This site asks a nanobody to satisfy three kinds of chemistry along one edge of a β-sheet: backbone groups that need hydrogen-bond partners, exposed hydrophobic side chains that need cover, and a rim of lysines and acidic residues. The target is a C-type lysozyme inhibitor domain-containing protein from unclassified Alphaproteobacteria, possibly just one domain of it. Every structure here is a model, and every effect on binding is predicted from such models rather than measured.

Target sequence: MIEKFVFKFFVVLTTTFFLSSCEKFKRFGQEKYLCSENKLSINQIDIIKTNSIKKAYMVIEGQEVPIQIESIDKNEILLFSNNFKIKINKNNNEVSISDENKIHFLKCESETFNM

Starting nanobody: QVQLVESGGGLVQAGDSLRLSCAASGRTSSIFLVAWFRQAPGKEREFVAAIFWRNGSTYYADSVRGRFTISKDNAKNTVNLRMNSLKSEDTAIYYCAATTRAGEEIDLTEGYFDYWGQGTQVTVSS

The predicted pose of the binder on its target:
């Protein structure tokens, strides 16, 4: 009886400690661009930020493909790979993908999540 | 119904800078995209840089990225190409071109552009 009460009290203290630790979670930010059907089969573009790391990837034909970040500012996101560049206008959600011969526009909707 | 006139060409030395201008007149509100093309002797006309008329977004050929800057002066309906760190390979006739055709896919080739200036010569000597 007494040992079970001590155990329950200890579990409650442990749970409280875990909740306090969760409050010190790293900052997390995600900008997601969900794209309508297009000739390039790009379904989604994600930019993920933590306190120390920025990563980007595309979803092409259902597969995640990492992509490099050239720059991110208030108005614009620039991404690139060996063969093409992506420009995202944050003011109007215009997304373009370009290479040496063509510019393709995608119709995408943005979703932003910050913690 | 759009007229384009280039200016600012000339003879310069390698490493110099030069500024080209393209003055647009006529139905300029219908312009969608303005681009600079160039044609070296014995070569086909090639894309250099483009600017979207309304939002000012810019695009560059890889051969000029970081050296050339395209910009638009809205008050004068003028598109400028500032060319820095010029090389002998930049020697060409430079053409300003415009299209009024919007679309989800833009070909950066001369066939996409319906309005052309007469060209201005840029010669870069070593």
């Amino acid at each position: 009886m007494i040992e079970k009460f001590v155990f329950k009290f200890f579990v409650v203290l442990t749970t409280t400690f875990f909740l306090s630790s969760c409050e010190k979670f790293k900052r997390f930010g995600q900008e997601k661009y969900l794209c309508s059907e297009n000739k390039l089969s790009i379904n989604q573009i994600d930019i993920i930020k933590t306190n120390s790391i920025k990563k980007a990837y595309m979803v092409i034909e259902g597969q995640e493909v990492p992509i490099q970040i050239e720059s991110i500012d208030k108005n614009e996101i620039l991404l690139f790979s060996n063969n093409f560049k992506i420009k995202i206008n944050k003011n109007n959600n215009e997304v373009s993908i370009s290479d040496e011969n063509k510019i393709h526009f995608l119709k995408c909707e943005s979703e932003t999540f910050n913690m | 119904q759009v007229q384009l006139v280039e200016s600012g060409g000339g003879l310069v030395q390698a490493g110099d800078s030069l500024r080209l201008s393209c003055a647009a007149s006529g139905r300029t509100s219908s312009i969608f995209l303005v681009a600079w093309f160039r044609q070296a002797p014995g070569k086909e006309r090639e894309f250099v840089a483009a600017i979207f008329w309304r939002n000012g977004s810019t695009y560059y050929a890889d051969s000029v990225r970081g050296r050339f800057t395209i910009s638009k002066d809205n008050a004068k309906n003028t598109v400028n190409l500032r060319m820095n760190s010029l090389k002998s390979e930049d020697t060409a006739i430079y053409y300003c071109a415009a299209t009024t055709r919007a679309g989800e896919e833009i070909d950066l080739t001369e066939g996409y552009f319906d309005y052309w200036g007469q060209g201005t010569q840029v010669t870069v000597s070593s």

Numbering runs sequentially along each chain, with no antibody scheme. At the start, the binder's CDR3 pairs with the target's edge strand through backbone hydrogen bonds: Glu104 to target Phe105, Ile106 to target Ile103, and Leu108 to target Asn101. CDR2 lies across the adjoining sheet face. Each step mutates the running best and is compared with it.

## Step 1: I106P+D107R

The binder's Ile106 pairs with and packs against target Ile103, while Asp107 only grazes target Asn101 and Lys102. Together the mutations are predicted to impair binding, and no reliable pose emerges. Proline lacks the amide hydrogen used in strand pairing, making it a plausible cause, though the arginine's effect cannot be separated out.

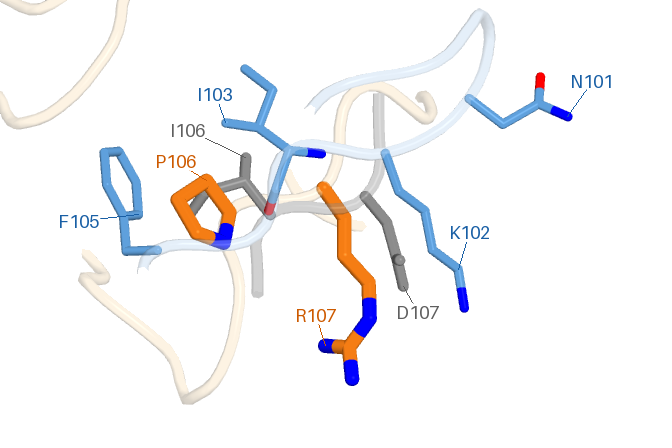
I106P+D107R, laid onto the earlier pose near target Asn101, Lys102, Ile103 and Phe105, with old side chains gray, new ones orange and target residues blue. These views use one predicted model apiece and draw its polar contacts as dashes; the description keeps to bonds found in a majority of the models.

## Step 2: L108Y

Leu108 of the binder bonds to the backbone of target Asn101 and rests on Asn101, Lys102 and Ile103. Tyrosine here is predicted to impair binding. The model cannot place the variant with confidence, perhaps because a long, rigid ring fits poorly at this end of the paired strand.

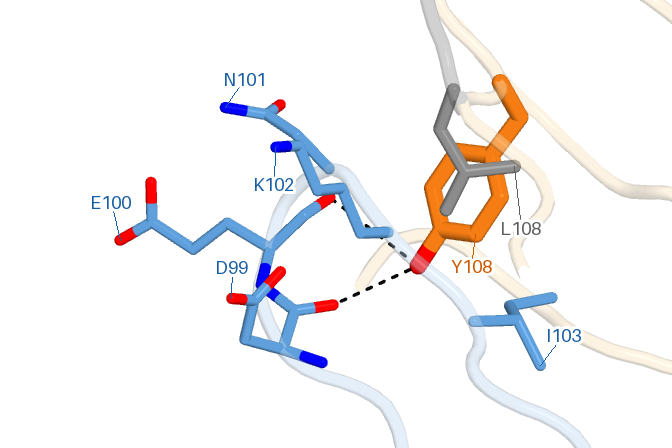
L108Y beside target residues Asp99 through Ile103.

## Step 3: Y59F

In CDR2, Tyr59 hydrogen-bonds to target Ser96 and packs against Ser98 and Ile103. Removing its hydroxyl leaves predicted binding about the same, so the running best stands. Phenylalanine lies against target Ser96, Ile103 and Phe105, and binder Ser57 gains a hydrogen bond to target Glu94. These contacts may offset the lost bond.

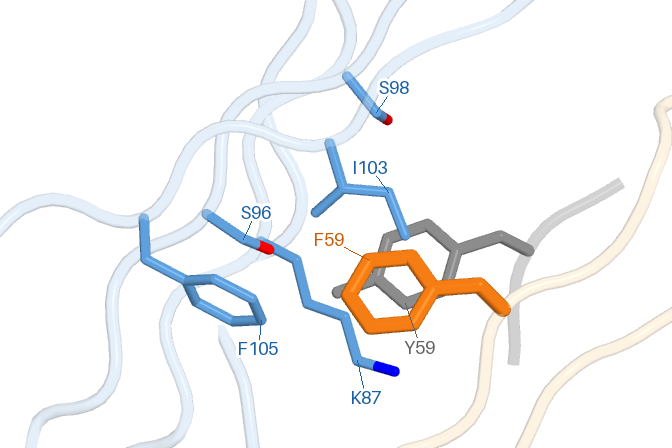
Y59F with target Lys87, Ser96, Ser98, Ile103 and Phe105.

## Step 4: G103P+I106V

Binder Gly103 only brushes target Phe105, and Ile106 holds target Ile103 through both backbone and side chain. The pair is predicted to impair binding and yields no dependable pose. Proline may restrict the turn leading into the paired strand, but this step cannot distinguish that from an effect of valine.

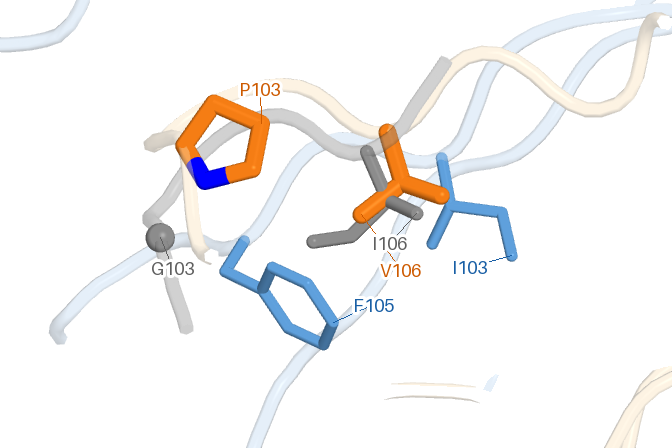
G103P+I106V near target Ile103 and Phe105.

## Step 5: F52V

The ring of Phe52, in CDR2, sits on target Ile103 and Phe105. Shrinking it to valine is predicted to improve binding greatly, and this variant becomes the running best.

Val52 itself makes little contact with target Phe105, but binder Phe32 now packs on that ring. Binder Ser57 bonds to target Glu94 and Asp62 makes a backbone hydrogen bond to target Glu100, while Ile106 stops packing on target Ile103. The likely explanation is that the bulky Phe52 crowded the hydrophobic patch, and removing it lets the surrounding loops settle.

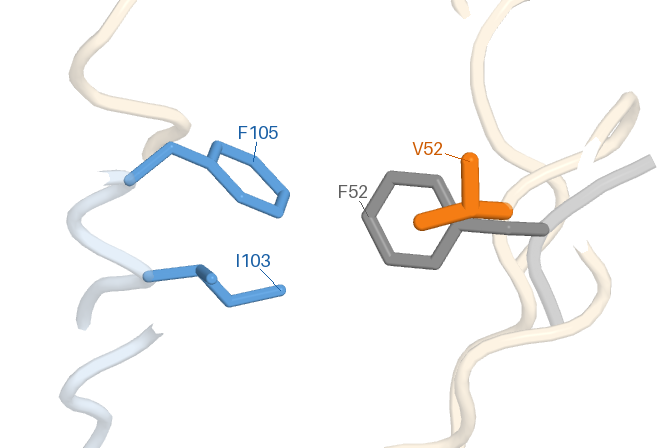
F52V next to target Ile103 and Phe105.

## Step 6: I106V+D107K

In the new running best, binder Ile106 pairs with target Ile103 and packs on Phe105, and Asp107 forms a salt bridge with target Lys102. The double mutation is predicted to improve binding and is carried forward with F52V.

Val106 keeps both of isoleucine's contacts. The new lysine hardly reaches the target, and the salt bridges from binder positions 105 and 107 to target Lys102 disappear. Meanwhile binder Glu104 settles against target Asn38 and Lys39, hydrogen-bonding to the Lys39 backbone. A slightly reseated CDR3 may be worth more than exposed charge pairs, although neither mutation can be credited alone.

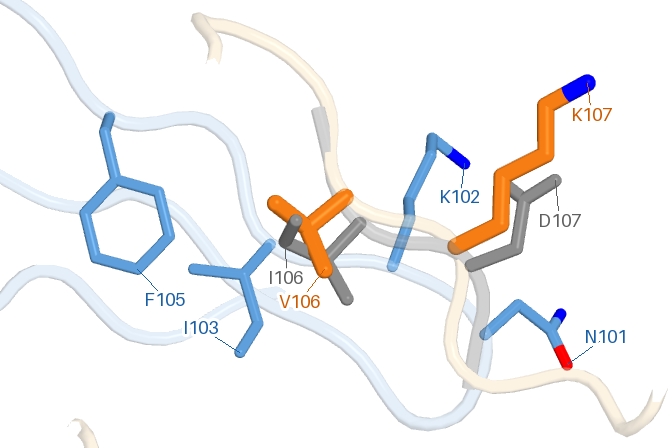
I106V+D107K with target Asn101, Lys102, Ile103 and Phe105.

## Step 7: E104Y

Binder Glu104 now touches target Asn38, Lys39, His104 and Leu106, and hydrogen-bonds to the backbones of Lys39 and Phe105. Replacing it with tyrosine is predicted to impair binding. Only the strand bond to target Phe105 survives, and binder Val106 stops packing on that residue. The ring apparently cannot reproduce glutamate's fit against the target loop.

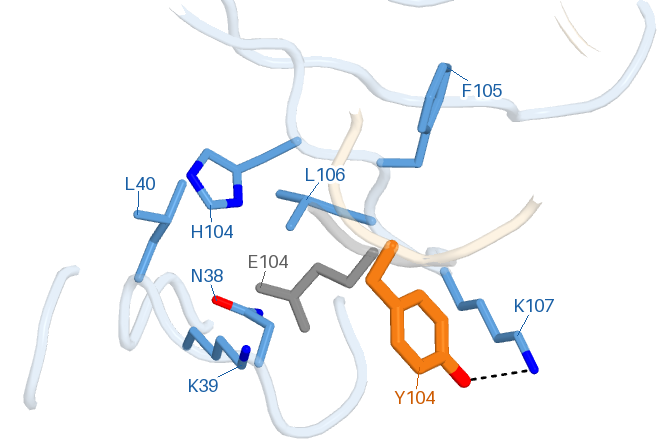
E104Y among target Asn38 to Leu40 and His104 to Lys107.

## Step 8: L33M

Leu33, in CDR1, makes only glancing contact with target Ile103. With methionine, predicted binding is essentially unchanged, and the mutation is not kept. The flexible chain reaches target Ile103 and Phe105, while binder Glu104 loses touch with target Leu106. Extra packing here seems to bring no net benefit.

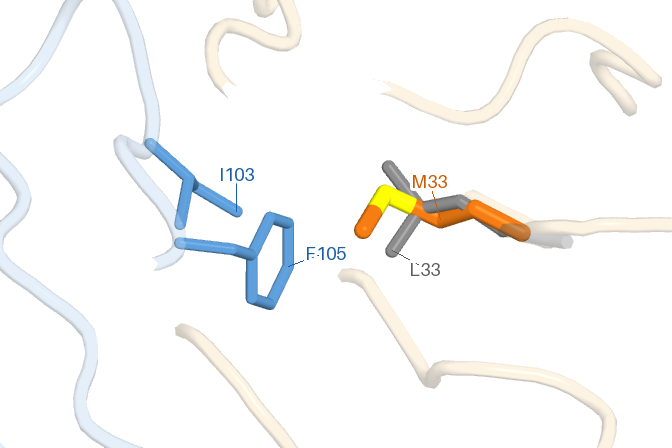
L33M beside target Ile103 and Phe105.

## Step 9: F32W+G103L

Binder Phe32 packs on target Phe105, which Gly103 only skims. Enlarging both is predicted to impair binding. Tryptophan still packs on the ring and leucine still scarcely meets it, so the contacts do not explain the loss. Crowding or loop strain from either mutation is possible.

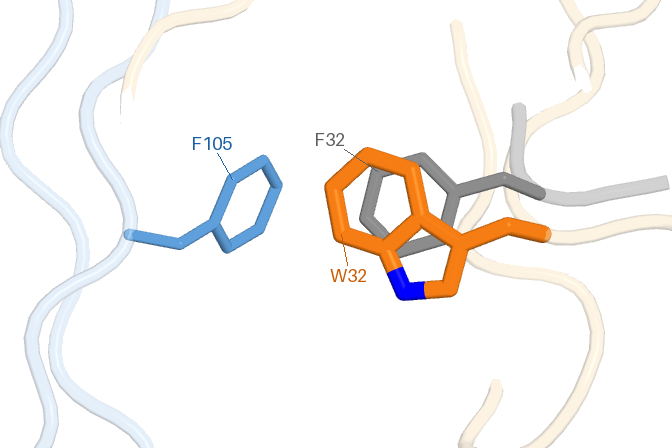
F32W against target Phe105.

## Step 10: E105D

The binder's Glu105 lies along target Lys102 and His104. Shortening it by one carbon is predicted to impair binding, even though aspartate gains a salt bridge to target Lys39 and a hydrogen bond to His104. Its neighbor Glu104 loses its hold on target Asn38 and Lys39, including the bond to the backbone. That loss probably outweighs the new polar contacts.

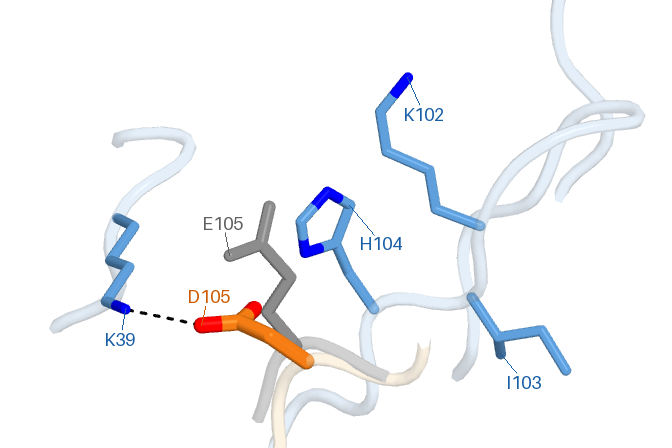
E105D with target Lys39, Lys102, Ile103 and His104.

## Step 11: E104V

This mutation again replaces the binder glutamate that links the target's Asn38 and Lys39 to its edge strand. Valine is predicted to impair binding. It retains just the backbone bond to target Phe105, and binder Val52 and Val106 both come off that ring, though Asp62 gains a salt bridge to target Lys85. A residue well suited to strands evidently does not replace glutamate's reach and polar tip.

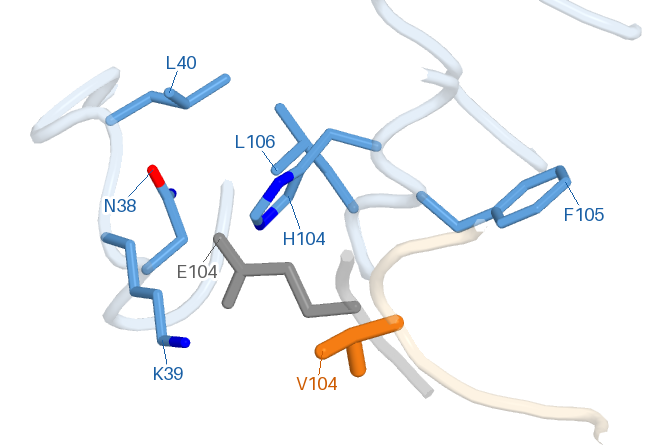
E104V among target Asn38 to Leu40 and His104 to Leu106.

## Step 12: F32V

Binder Phe32 has one packing partner, target Phe105. Cutting it back to valine is predicted to impair binding severely. Val32 makes no lasting contact, and binder Glu104 slips off target Leu106. Unlike position 52, this position seems to need a ring's reach to cover the hydrophobic patch.

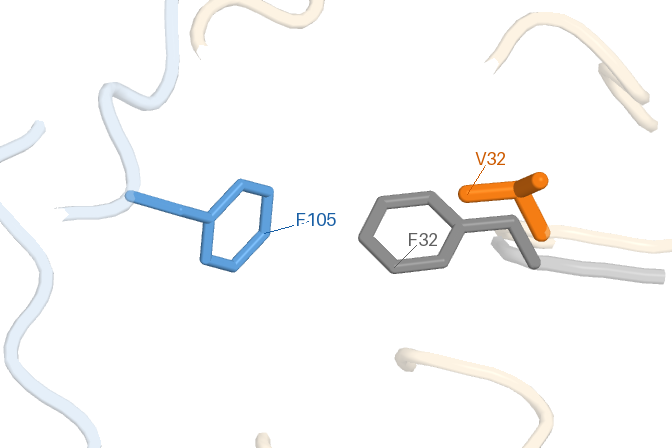
F32V near target Phe105.

## Step 13: Y59M+E104V

Binder Tyr59 bonds to target Ser96 and covers Ser96, Ser98 and Ile103, while Glu104 grips the target loop at Asn38 and Lys39. The combination is predicted to impair binding sharply, leaving no credible pose. E104V alone costs less, so methionine probably adds to the damage. Since phenylalanine is tolerated in an earlier background, the ring at 59 may matter more than its hydroxyl.

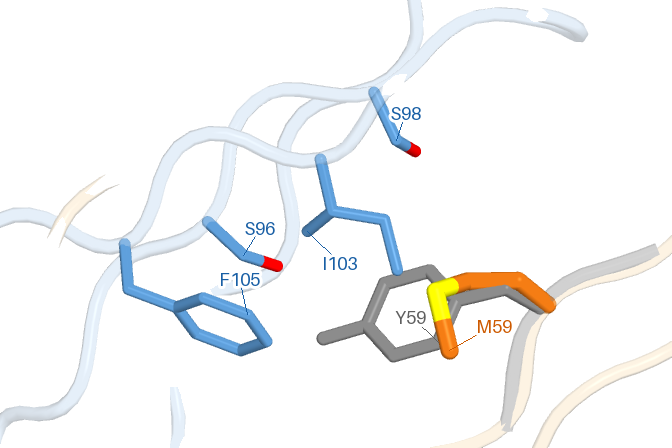
Y59M, laid onto the earlier pose, with target Ser96, Ser98, Ile103 and Phe105.

## Step 14: L33M+N55S

Binder Leu33 lies just at the edge of target Ile103, and Asn55 hydrogen-bonds to target Glu94. The prediction shows no appreciable change in binding, so the running best stays. Methionine packs as in step 8, Ser55 preserves the bond to target Glu94, and binder Ser57 adds another. Either small polar side chain appears adequate at 55.

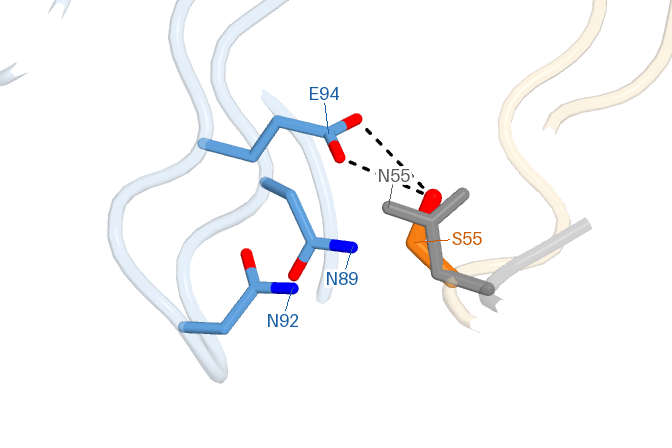
N55S with target Asn89, Asn92 and Glu94.

## Step 15: E104Q+K107L

Binder Glu104 engages both the target's loop and its edge strand, whereas binder Lys107 barely reaches target Asn101 and Lys102. These mutations are predicted to impair binding. Leucine packs on target Lys102 and binder Glu105 regains its salt bridge there, but Gln104 keeps only its backbone bond. The resemblance to tyrosine and valine at 104 suggests that the carboxylate matters, although leucine may share the blame.

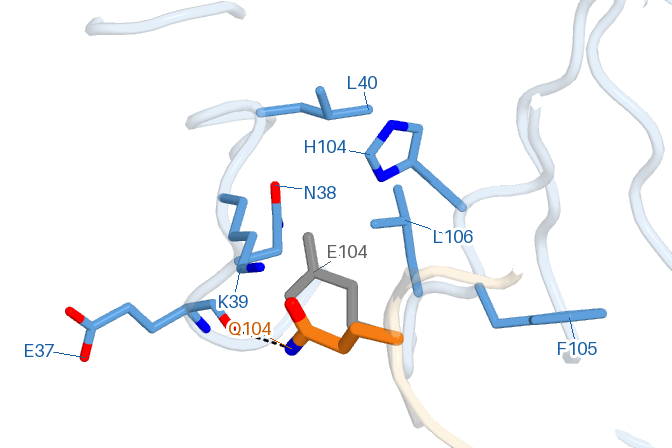
E104Q among target Glu37 to Leu40 and His104 to Leu106.

## Step 16: V106S

Binder Val106 pairs with the backbone of target Ile103 and packs on Phe105. A serine here is predicted to impair binding. The backbone bond remains, but the packing goes, as does binder Glu104's contact with target Leu106. A small polar side chain probably leaves the patch poorly covered and supports the strand less well.

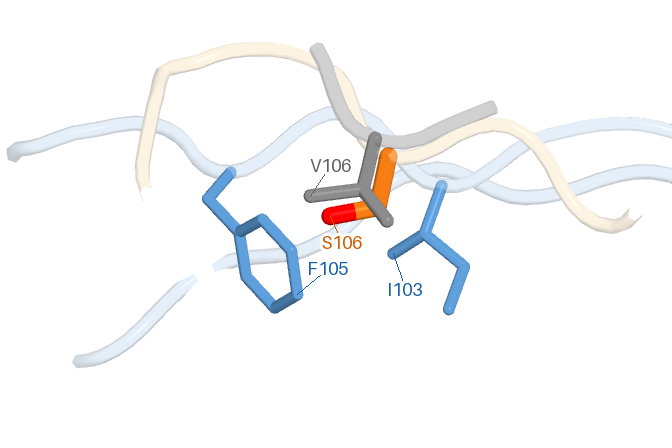
V106S beside target Ile103 and Phe105.

## Step 17: F32Y+L108N

Binder Phe32 rests on target Phe105, and Leu108 closes the paired strand against target Asn101, Lys102 and Ile103. Making both more polar is predicted to impair binding heavily, and the model finds no convincing pose. Either a buried hydroxyl or the loss of leucine's packing could be responsible.

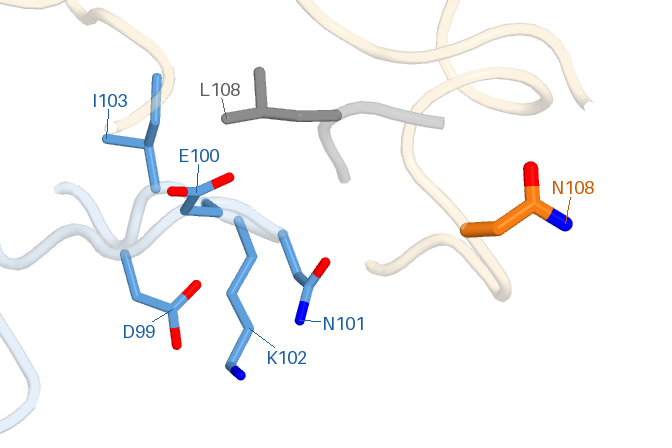
L108N, laid onto the earlier pose, with target residues Asp99 through Ile103.

## What the predictions favor

The overall best is the design from step 6, carrying F52V+I106V+D107K. It is predicted to bind far better than the starting nanobody, with moderate confidence in the modelled interface.

Final nanobody: QVQLVESGGGLVQAGDSLRLSCAASGRTSSIFLVAWFRQAPGKEREFVAAIVWRNGSTYYADSVRGRFTISKDNAKNTVNLRMNSLKSEDTAIYYCAATTRAGEEVKLTEGYFDYWGQGTQVTVSS

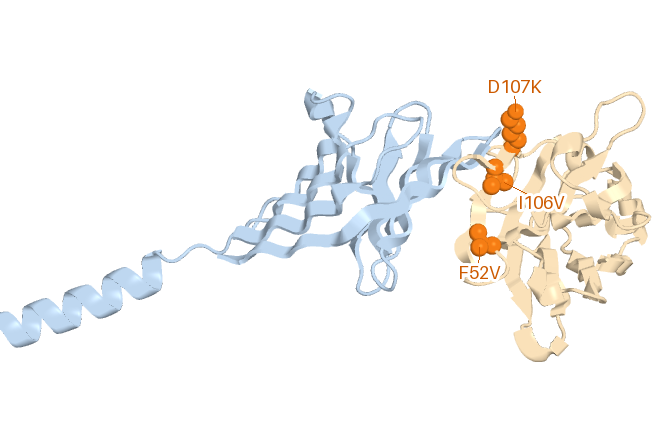
The final complex, with the target pale blue, the binder pale orange and side chains that differ from the start as orange spheres.

The predictions favor a CDR3 that pairs with target Phe105, Ile103 and Asn101 through the backbones of binder positions 104, 106 and 108. Glutamate is preferred at 104, where it reaches target Asn38 and Lys39, and glutamate at 105 preserves that arrangement better than aspartate. Position 106 suits a branched hydrophobic residue, and 108 does best with leucine among those tried. Lysine at 107 is supported only in combination with Val106.

Around target Ile103 and Phe105, the models favor well-fitted hydrophobic cover: phenylalanine at binder position 32, the smaller valine at 52, and an aromatic ring at 59. Position 33 accepts leucine or methionine, and 55 accepts asparagine or serine as a partner for target Glu94.

The predictions argue against a bulky ring at 52 or 108, a shortened side chain at 32 and serine at 106. Proline in or just before the paired strand is also suspect, though it appears only in double mutants. New salt bridges to the target's lysines are a poor trade when they come with the loss of Glu104's hold on the neighboring loop.